Mutating a minibinder against SsrA-binding protein

The binder covered a surface of SsrA-binding protein from Agathobacter rectalis that ran from one short helix, across several strands and loops, to a second helix. Lysines dotted this surface, among hydrophobic patches and accessible backbone groups. The 64-residue minibinder laid two helices against it.

Target sequence: MTIENRKANYDYFIEDKIECGISLKGNEVKSIHNGMCNIKDSWCQIQNGNLVVRGMHITPWHTSNSYDIDVDREIQLLAHKKEIFKLENKLKTDGYTLIPLKIYFNDKGKCKMLVGICKGKHTYDKRNALKEKQIKRDIERSYK

Starting binder sequence: NQLEEYLQYLEESKEFYEQILAEYEAEAANLSGEDYELFEAQLEIVREYIRDYEEEIEEAKAAQ

The predicted pose of the binder on its target:
């Protein structure tokens, strides 16, 4: 199963990519395995030195007591420390955003997320007259 | 100081993933068949990261 964020290629220049593990609960893994996940308006952040994804919507697997799946919960991503340090340093440089590009199961059955190190593609050039507010709204919509 | 902060970050991250692993192991006991195999692959991801932290911590300590 592969879940792609096709919108990301239209909205961003994808400068680099990292592959991460995802800290999922058992019923969440099952939901994703059955394609019941949406990453279209999601984004990643570094929180206290840890990489997380926000805005990722996982539809509850029907046999679980949906109590274990918070569809809006902040989800821990698993990445190597060297990669997190590189990301953290790069994010201190203006204009970078971390965007989930796809979720997939690798050839060993492990659920992974490909995260892009991205810059906005058209928000500046196409919107010369537009000010910070419009760009800010577009970024917020992209995070949702 | 930056090396000490880096080492503390690694130790805290390792502890965090060890807590995740413990939760995953308890959850795995409630699964069977395909659901167990699917989730067991997730446990192995966490174990790999814990091993990587252990190695990085040892390397950072040796560099002090």
């Amino acid at each position: 199963m592969t879940i792609e964020n096709r919108k990301a290629n239209y909205d961003y220049f994808i400068e680099d990519k990292i592959e991460c593990g995802i800290s999922l609960k058992g019923n969440e893994v099952k939901s994703i395995h059955n394609g019941m996940c949406n990453i279209k308006d999601s984004w990643c952040q570094i929180q206290n030195g840890n990489l997380v994804v926000r805005g990722m919507h996982i539809t509850p697997w029907h046999t679980s007591n949906s109590y274990d799946i918070d569809v809006d919960r902040e989800i821990q991503l698993l990445a190597h420390k060297k990669e997190i340090f590189k990301l953290e340093n790069k994010l201190k440089t203006d204009g970078y955003t971390l965007i989930p590009l796809k979720i997939y199961f690798n050839d060993k059955g492990k659920c992974k997320m490909l995260v892009g190190i991205c810059k906005g593609k058209h928000t500046y050039d196409k919107r010369n007259a537009l000010k910070e507010k419009q760009i800010k709204r577009d970024i917020e919509r992209s995070y949702k | 100081n930056q090396l000490e902060e880096y080492l503390q970050y690694l130790e805290e991250s390792k502890e965090f993933y060890e807590q995740i692993l413990a939760e995953y192991e308890a959850e795995a006991a409630n699964l069977s068949g395909e659901d167990y195999e699917l989730f067991e692959a997730q446990l192995e991801i966490v174990r790999e990261y814990i091993r990587d932290y252990e190695e990085e911590i040892e390397e950072a300590k040796a560099a002090q």

Every structure and binding change described here was predicted by a computational model, and none was observed experimentally. Each design carried mutations in the binder and was compared with the baseline, the best design up to that point.

1. Ile20Asn/Asp35Glu was disfavored by the calculation. Ile20, in the binder's first helix, had grazed target Ser23 and Gln76, while Asp35, in the second, had formed a salt bridge with target Lys30. The variant could not be placed with confidence, so neither the added polarity nor the longer acid could be singled out.

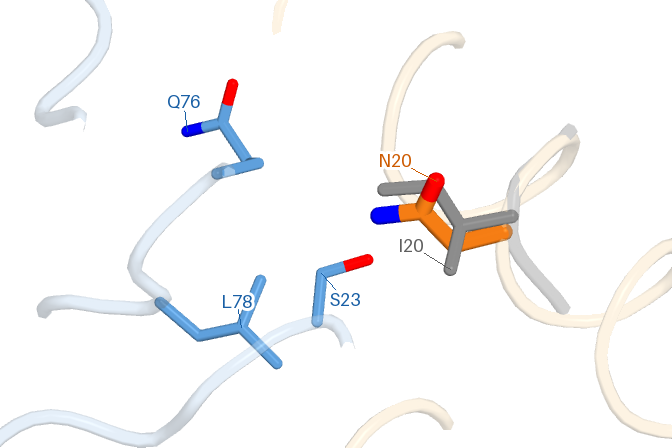
Ile20Asn, overlaid on the baseline pose near Ser23, Gln76 and Leu78, with the old side chain gray, the new one orange and target residues blue. The close-ups each come from a single predicted structure, whose polar contacts are dashed; some don't hold up in repeat predictions, and the text doesn't count them.

2. Leu10His brought a large predicted gain and became the baseline. Histidine lay against target Lys81 from the first helix, as leucine had, and binder Ile45 picked up a contact with target Cys111. These small differences did not explain a gain of that size.

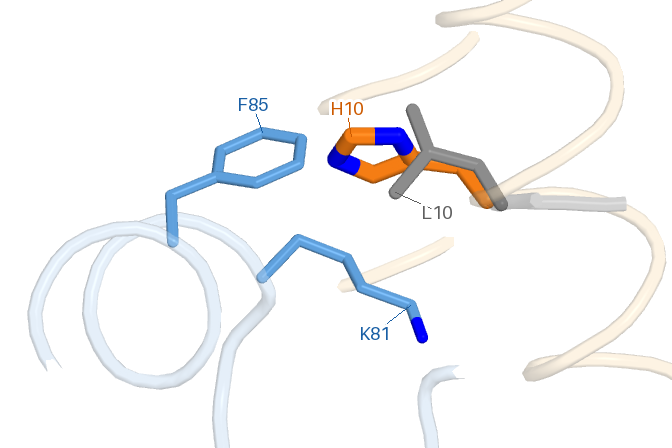
Leu10His beside target Lys81 and Phe85.

3. With Ser13Trp/Ile45Tyr, predicted affinity decreased sharply. Ser13 had hydrogen-bonded to target Lys81, and Ile45, in the second helix, had rested on target Lys110, Cys111 and Lys112. No reliable pose emerged. Either bulky ring may have crowded the interface.

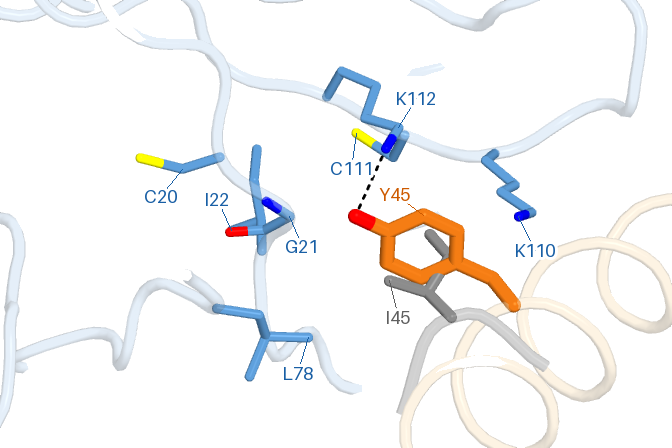
Ile45Tyr near target Leu78, Lys110, Cys111 and Lys112.

4. Tyr6Met/Tyr24Trp was much less likely to bind, by the model. Tyr6 had no stable contact in this baseline, whereas Tyr24 lay on target Ser23 and Leu24 and hydrogen-bonded to their backbone. Tryptophan's larger ring and lack of a hydroxyl offered a plausible cause, but the pose was uncertain and the mutations were not separated.

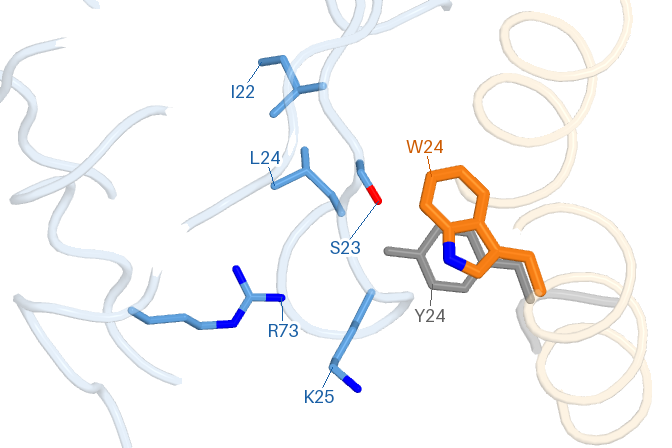
Tyr24Trp near target Ser23, Leu24 and Lys25.

5. Leu38Ile/Ala41Lys gave a large predicted loss. In the second helix, Leu38 had nestled against target Val29, Lys30 and His33, and Ala41 had skimmed target Lys108, Gly109 and Lys110. Isoleucine branches closer to the backbone and may have fitted poorly, though without a dependable pose this remained a guess.

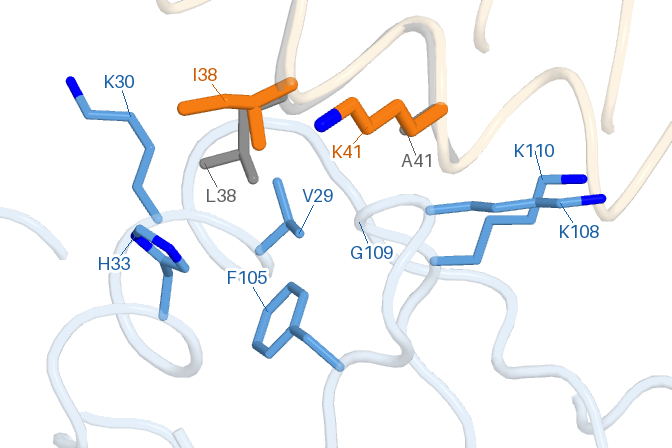
Leu38Ile/Ala41Lys, overlaid on the baseline pose near target Val29, Lys30, His33 and Lys108 to Lys110.

6. Ala41Pro/Ile45Asp improved the modelled interface, and both mutations were carried forward. Pro41 sat against target Gly109 and Lys110, which alanine had only brushed. Asp45 gave up isoleucine's contact with target Cys111, kept the one with Lys110 and formed a salt bridge with Lys112. An acid plausibly suited these two lysines, although the closer fit of proline could also have contributed.

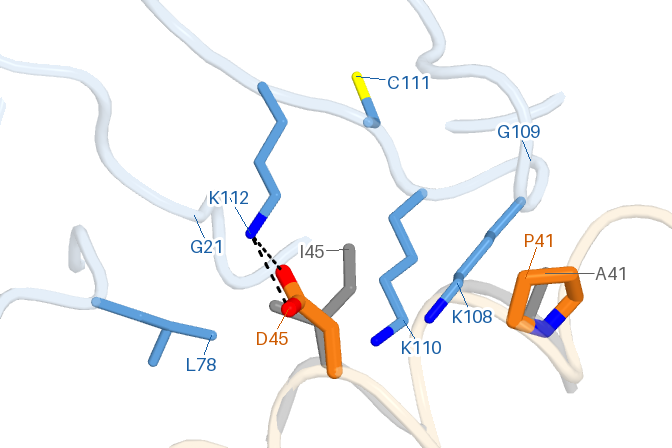
Ala41Pro/Ile45Asp beside target Gly109, Lys110 and Lys112.

7. Phe39Lys was strongly disfavored by the calculation. From the second helix, Phe39 had covered target Gly26 and Val29, and the variant had no trustworthy pose. This lone mutation suggested that the patch needed a nonpolar cover, and that a positive charge sat badly near target Lys25 and Lys30.

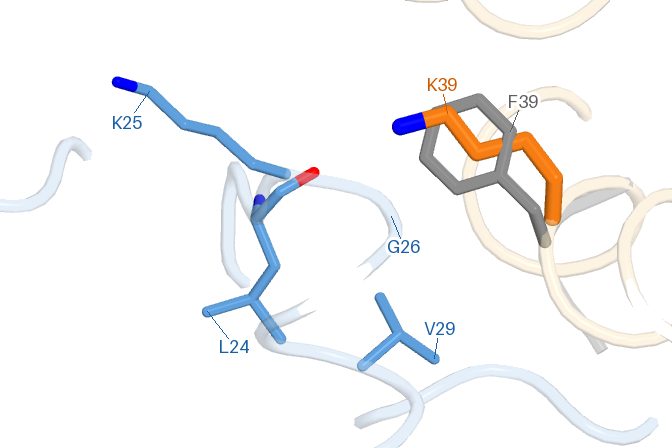
Phe39Lys, overlaid on the baseline pose near target Lys25, Gly26 and Val29.

8. Predicted affinity increased with Tyr9Ala/Val46Thr, which became the baseline. Tyr9 had touched target Gly49, Lys81 and Phe85 and hydrogen-bonded to Glu88, while alanine retained only Phe85. Thr46, like valine, hardly reached target Leu78. Elsewhere, binder Ile20, Tyr24 and Phe39 gained contacts and Leu38 lost one, so the helices may have settled differently, outweighing the loss of the ring.

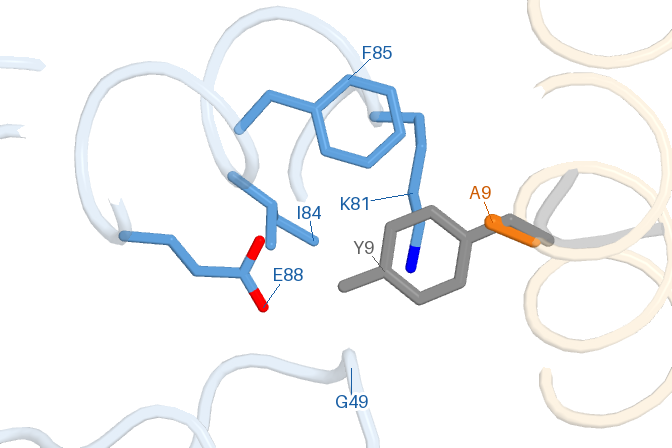
Tyr9Ala near target Gly49, Lys81, Phe85 and Glu88.

9. For Phe16Met/Tyr17Arg, the modelled interface deteriorated. Met16 preserved phenylalanine's contacts with target Asn50 and Gln76. Arg17 still lay on target Leu78 and bonded to the Leu77 backbone, but traded tyrosine's hydrogen bond to the Ala79 backbone for one to Gln76. Binder Tyr24 and Tyr49 also lost backbone bonds, hinting that one or both rings had helped seat the binder.

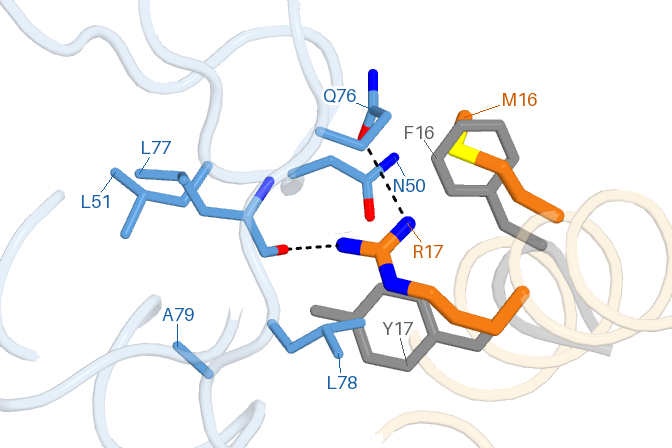
Phe16Met/Tyr17Arg near target Asn50, Gln76, Leu77, Leu78 and Ala79.

10. Glu27Gln/Tyr53Glu left predicted affinity about the same, and the baseline stood. Gln27 kept the hydrogen bond to the target Gly26 backbone, which apparently required no charge. Glu53 still bonded to the target Lys81 backbone but lost tyrosine's bond to Ala79 and its packing on His80 and Lys81. New contacts from binder Ala9, Tyr24 and Gln42 may have compensated.

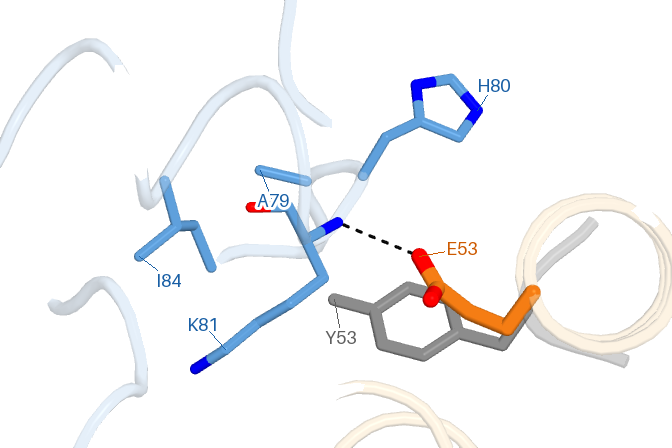
Tyr53Glu beside target Ala79, His80 and Lys81.

11. The calculation was indifferent to Ser13Lys/Pro41Lys, so it was not kept. Ser13 had hydrogen-bonded to target Asn50 and Lys81. Lys13 kept the first bond and reached the target's Gly49 backbone and Ile84, while Lys41 touched Gly109 but lost proline's contact with Lys110. This tolerance of Lys41 cast suspicion on Leu38Ile in design 5, although the backgrounds differed.

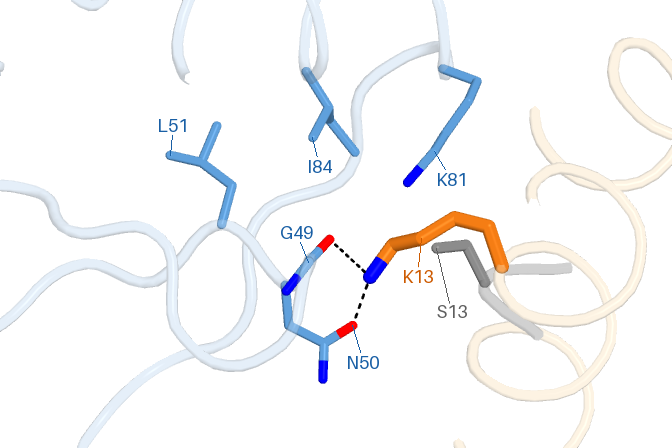
Ser13Lys near target Gly49, Asn50, Lys81 and Ile84.

12. A large predicted loss followed Tyr6His/Ser13Asp. Tyr6 had by then been resting on target Phe85, but histidine made no lasting contact. Asp13 formed a salt bridge with target Lys81 and gave up the bond to Asn50. Binder Ala9 and His10 also left Phe85, and Tyr17 lost its bond to the target Leu77 backbone. The new charge pair apparently could not offset a loosened first helix.

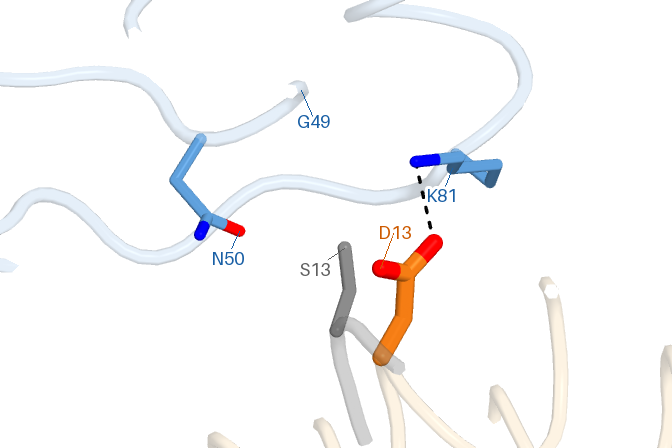
Ser13Asp near target Gly49, Asn50 and Lys81.

13. His10Leu/Leu43Val was more likely to bind, by the model, and became the baseline. Leu10 kept histidine's contact with target Lys81 but not with Phe85, and neither residue at binder position 43 held onto the target. Binder Ala9 moved from Phe85 to Lys81, and Asp52 gained a hydrogen bond to target His80. Because this reversed design 2, either the preference at position 10 depended on context or Val43 helped indirectly.

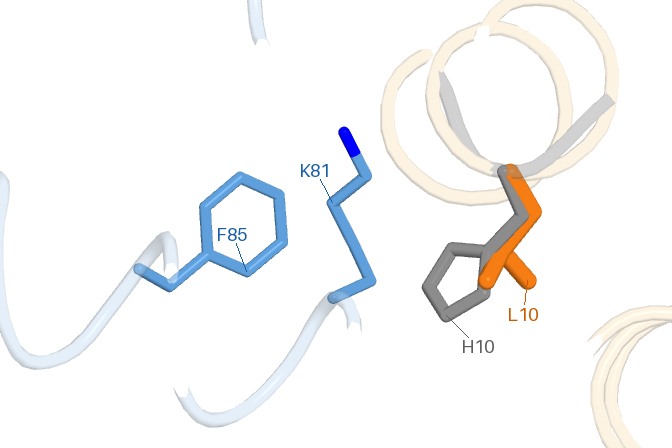
His10Leu beside target Lys81 and Phe85.

14. Phe16Leu produced no clear predicted change and was set aside. Leucine stayed against target Asn50 but lost the contact with Gln76. The ring therefore seemed dispensable, which made Tyr17Arg the likelier, though unproven, source of the loss in design 9.

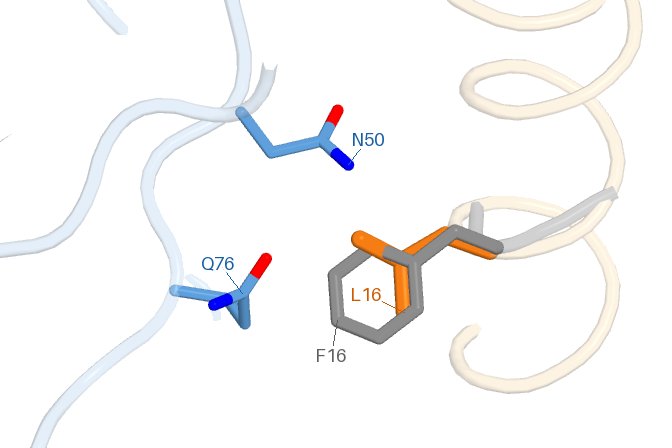
Phe16Leu near target Asn50 and Gln76.

15. With Ser13Thr/Leu31Met, the modelled interface was about as good as before, and the baseline stayed. Threonine's hydroxyl preserved both of serine's hydrogen bonds, to target Asn50 and Lys81. Met31, in the binder's connecting loop, just reached target Gly26, where leucine had made no regular contact.

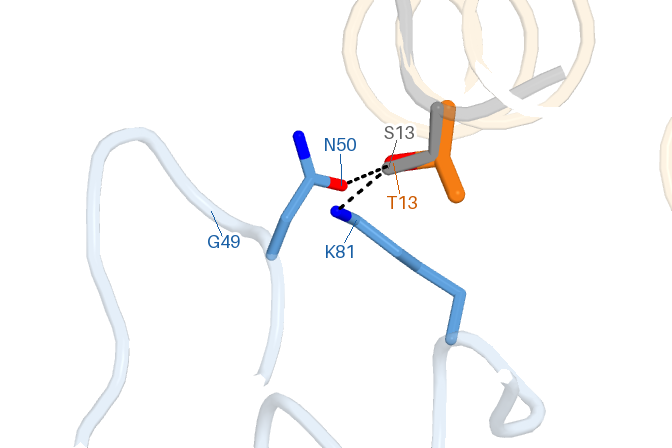
Ser13Thr near target Gly49, Asn50 and Lys81.

16. Predicted affinity held steady with Glu23Asp, which was not adopted. Neither acid made a persistent target contact from this first-helix position, so shortening the side chain probably mattered little.

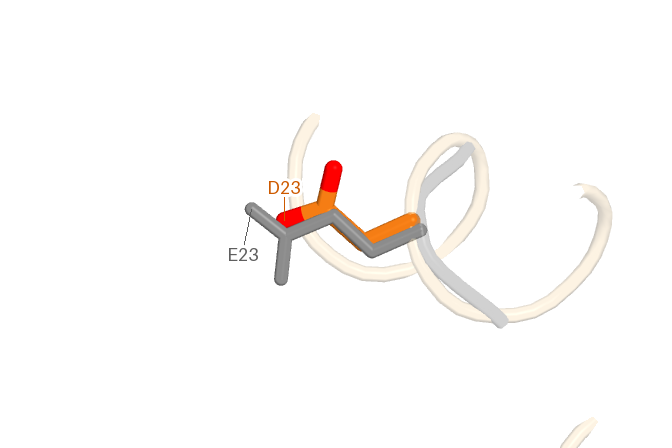
Glu23Asp, with no target residue close enough to be drawn.

Design 13 was the best overall, with a confidently modelled interface and a large predicted gain over the start. It carried Tyr9Ala/Ala41Pro/Leu43Val/Ile45Asp/Val46Thr, with position 10 back at leucine.

Final binder sequence: NQLEEYLQALEESKEFYEQILAEYEAEAANLSGEDYELFEPQVEDTREYIRDYEEEIEEAKAAQ

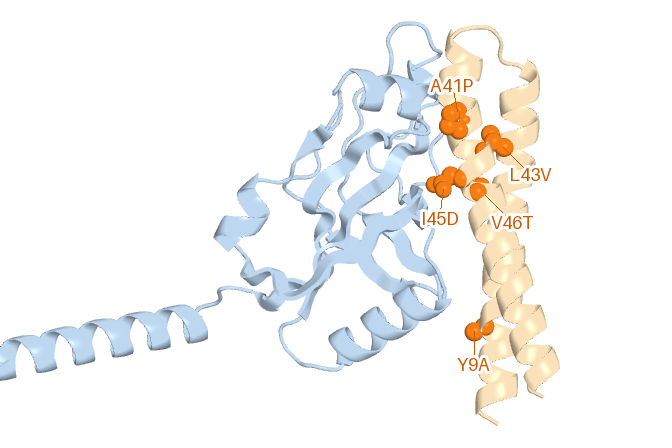
The final complex, with the target pale blue, the binder pale orange and side chains that differ from the start as orange spheres.

The predictions favored nonpolar cover for the target helix around Val29, supplied by binder Phe39 and probably Leu38. They also favored designs that kept Tyr17 and Tyr24, whose rings lay on the target while they hydrogen-bonded to its backbone. Acids faced the target's lysines, with binder Asp35 at Lys30, Asp45 at Lys112 and Glu48 at Lys110. Binder Gln42 and Tyr49 added backbone bonds and Asp52 bonded to target His80, but these three and Glu48 were never varied.

In the first helix, the calculation favored a design with small Ala9, and it accepted serine, threonine or lysine at position 13, each bonding to target Asn50, as well as leucine at 16. The clearest change to avoid was lysine at 39. Large predicted losses also argued for caution with Ser13Trp/Ile45Tyr, Tyr6Met/Tyr24Trp, Leu38Ile/Ala41Lys and Tyr6His/Ser13Asp, though each was tested only as a pair.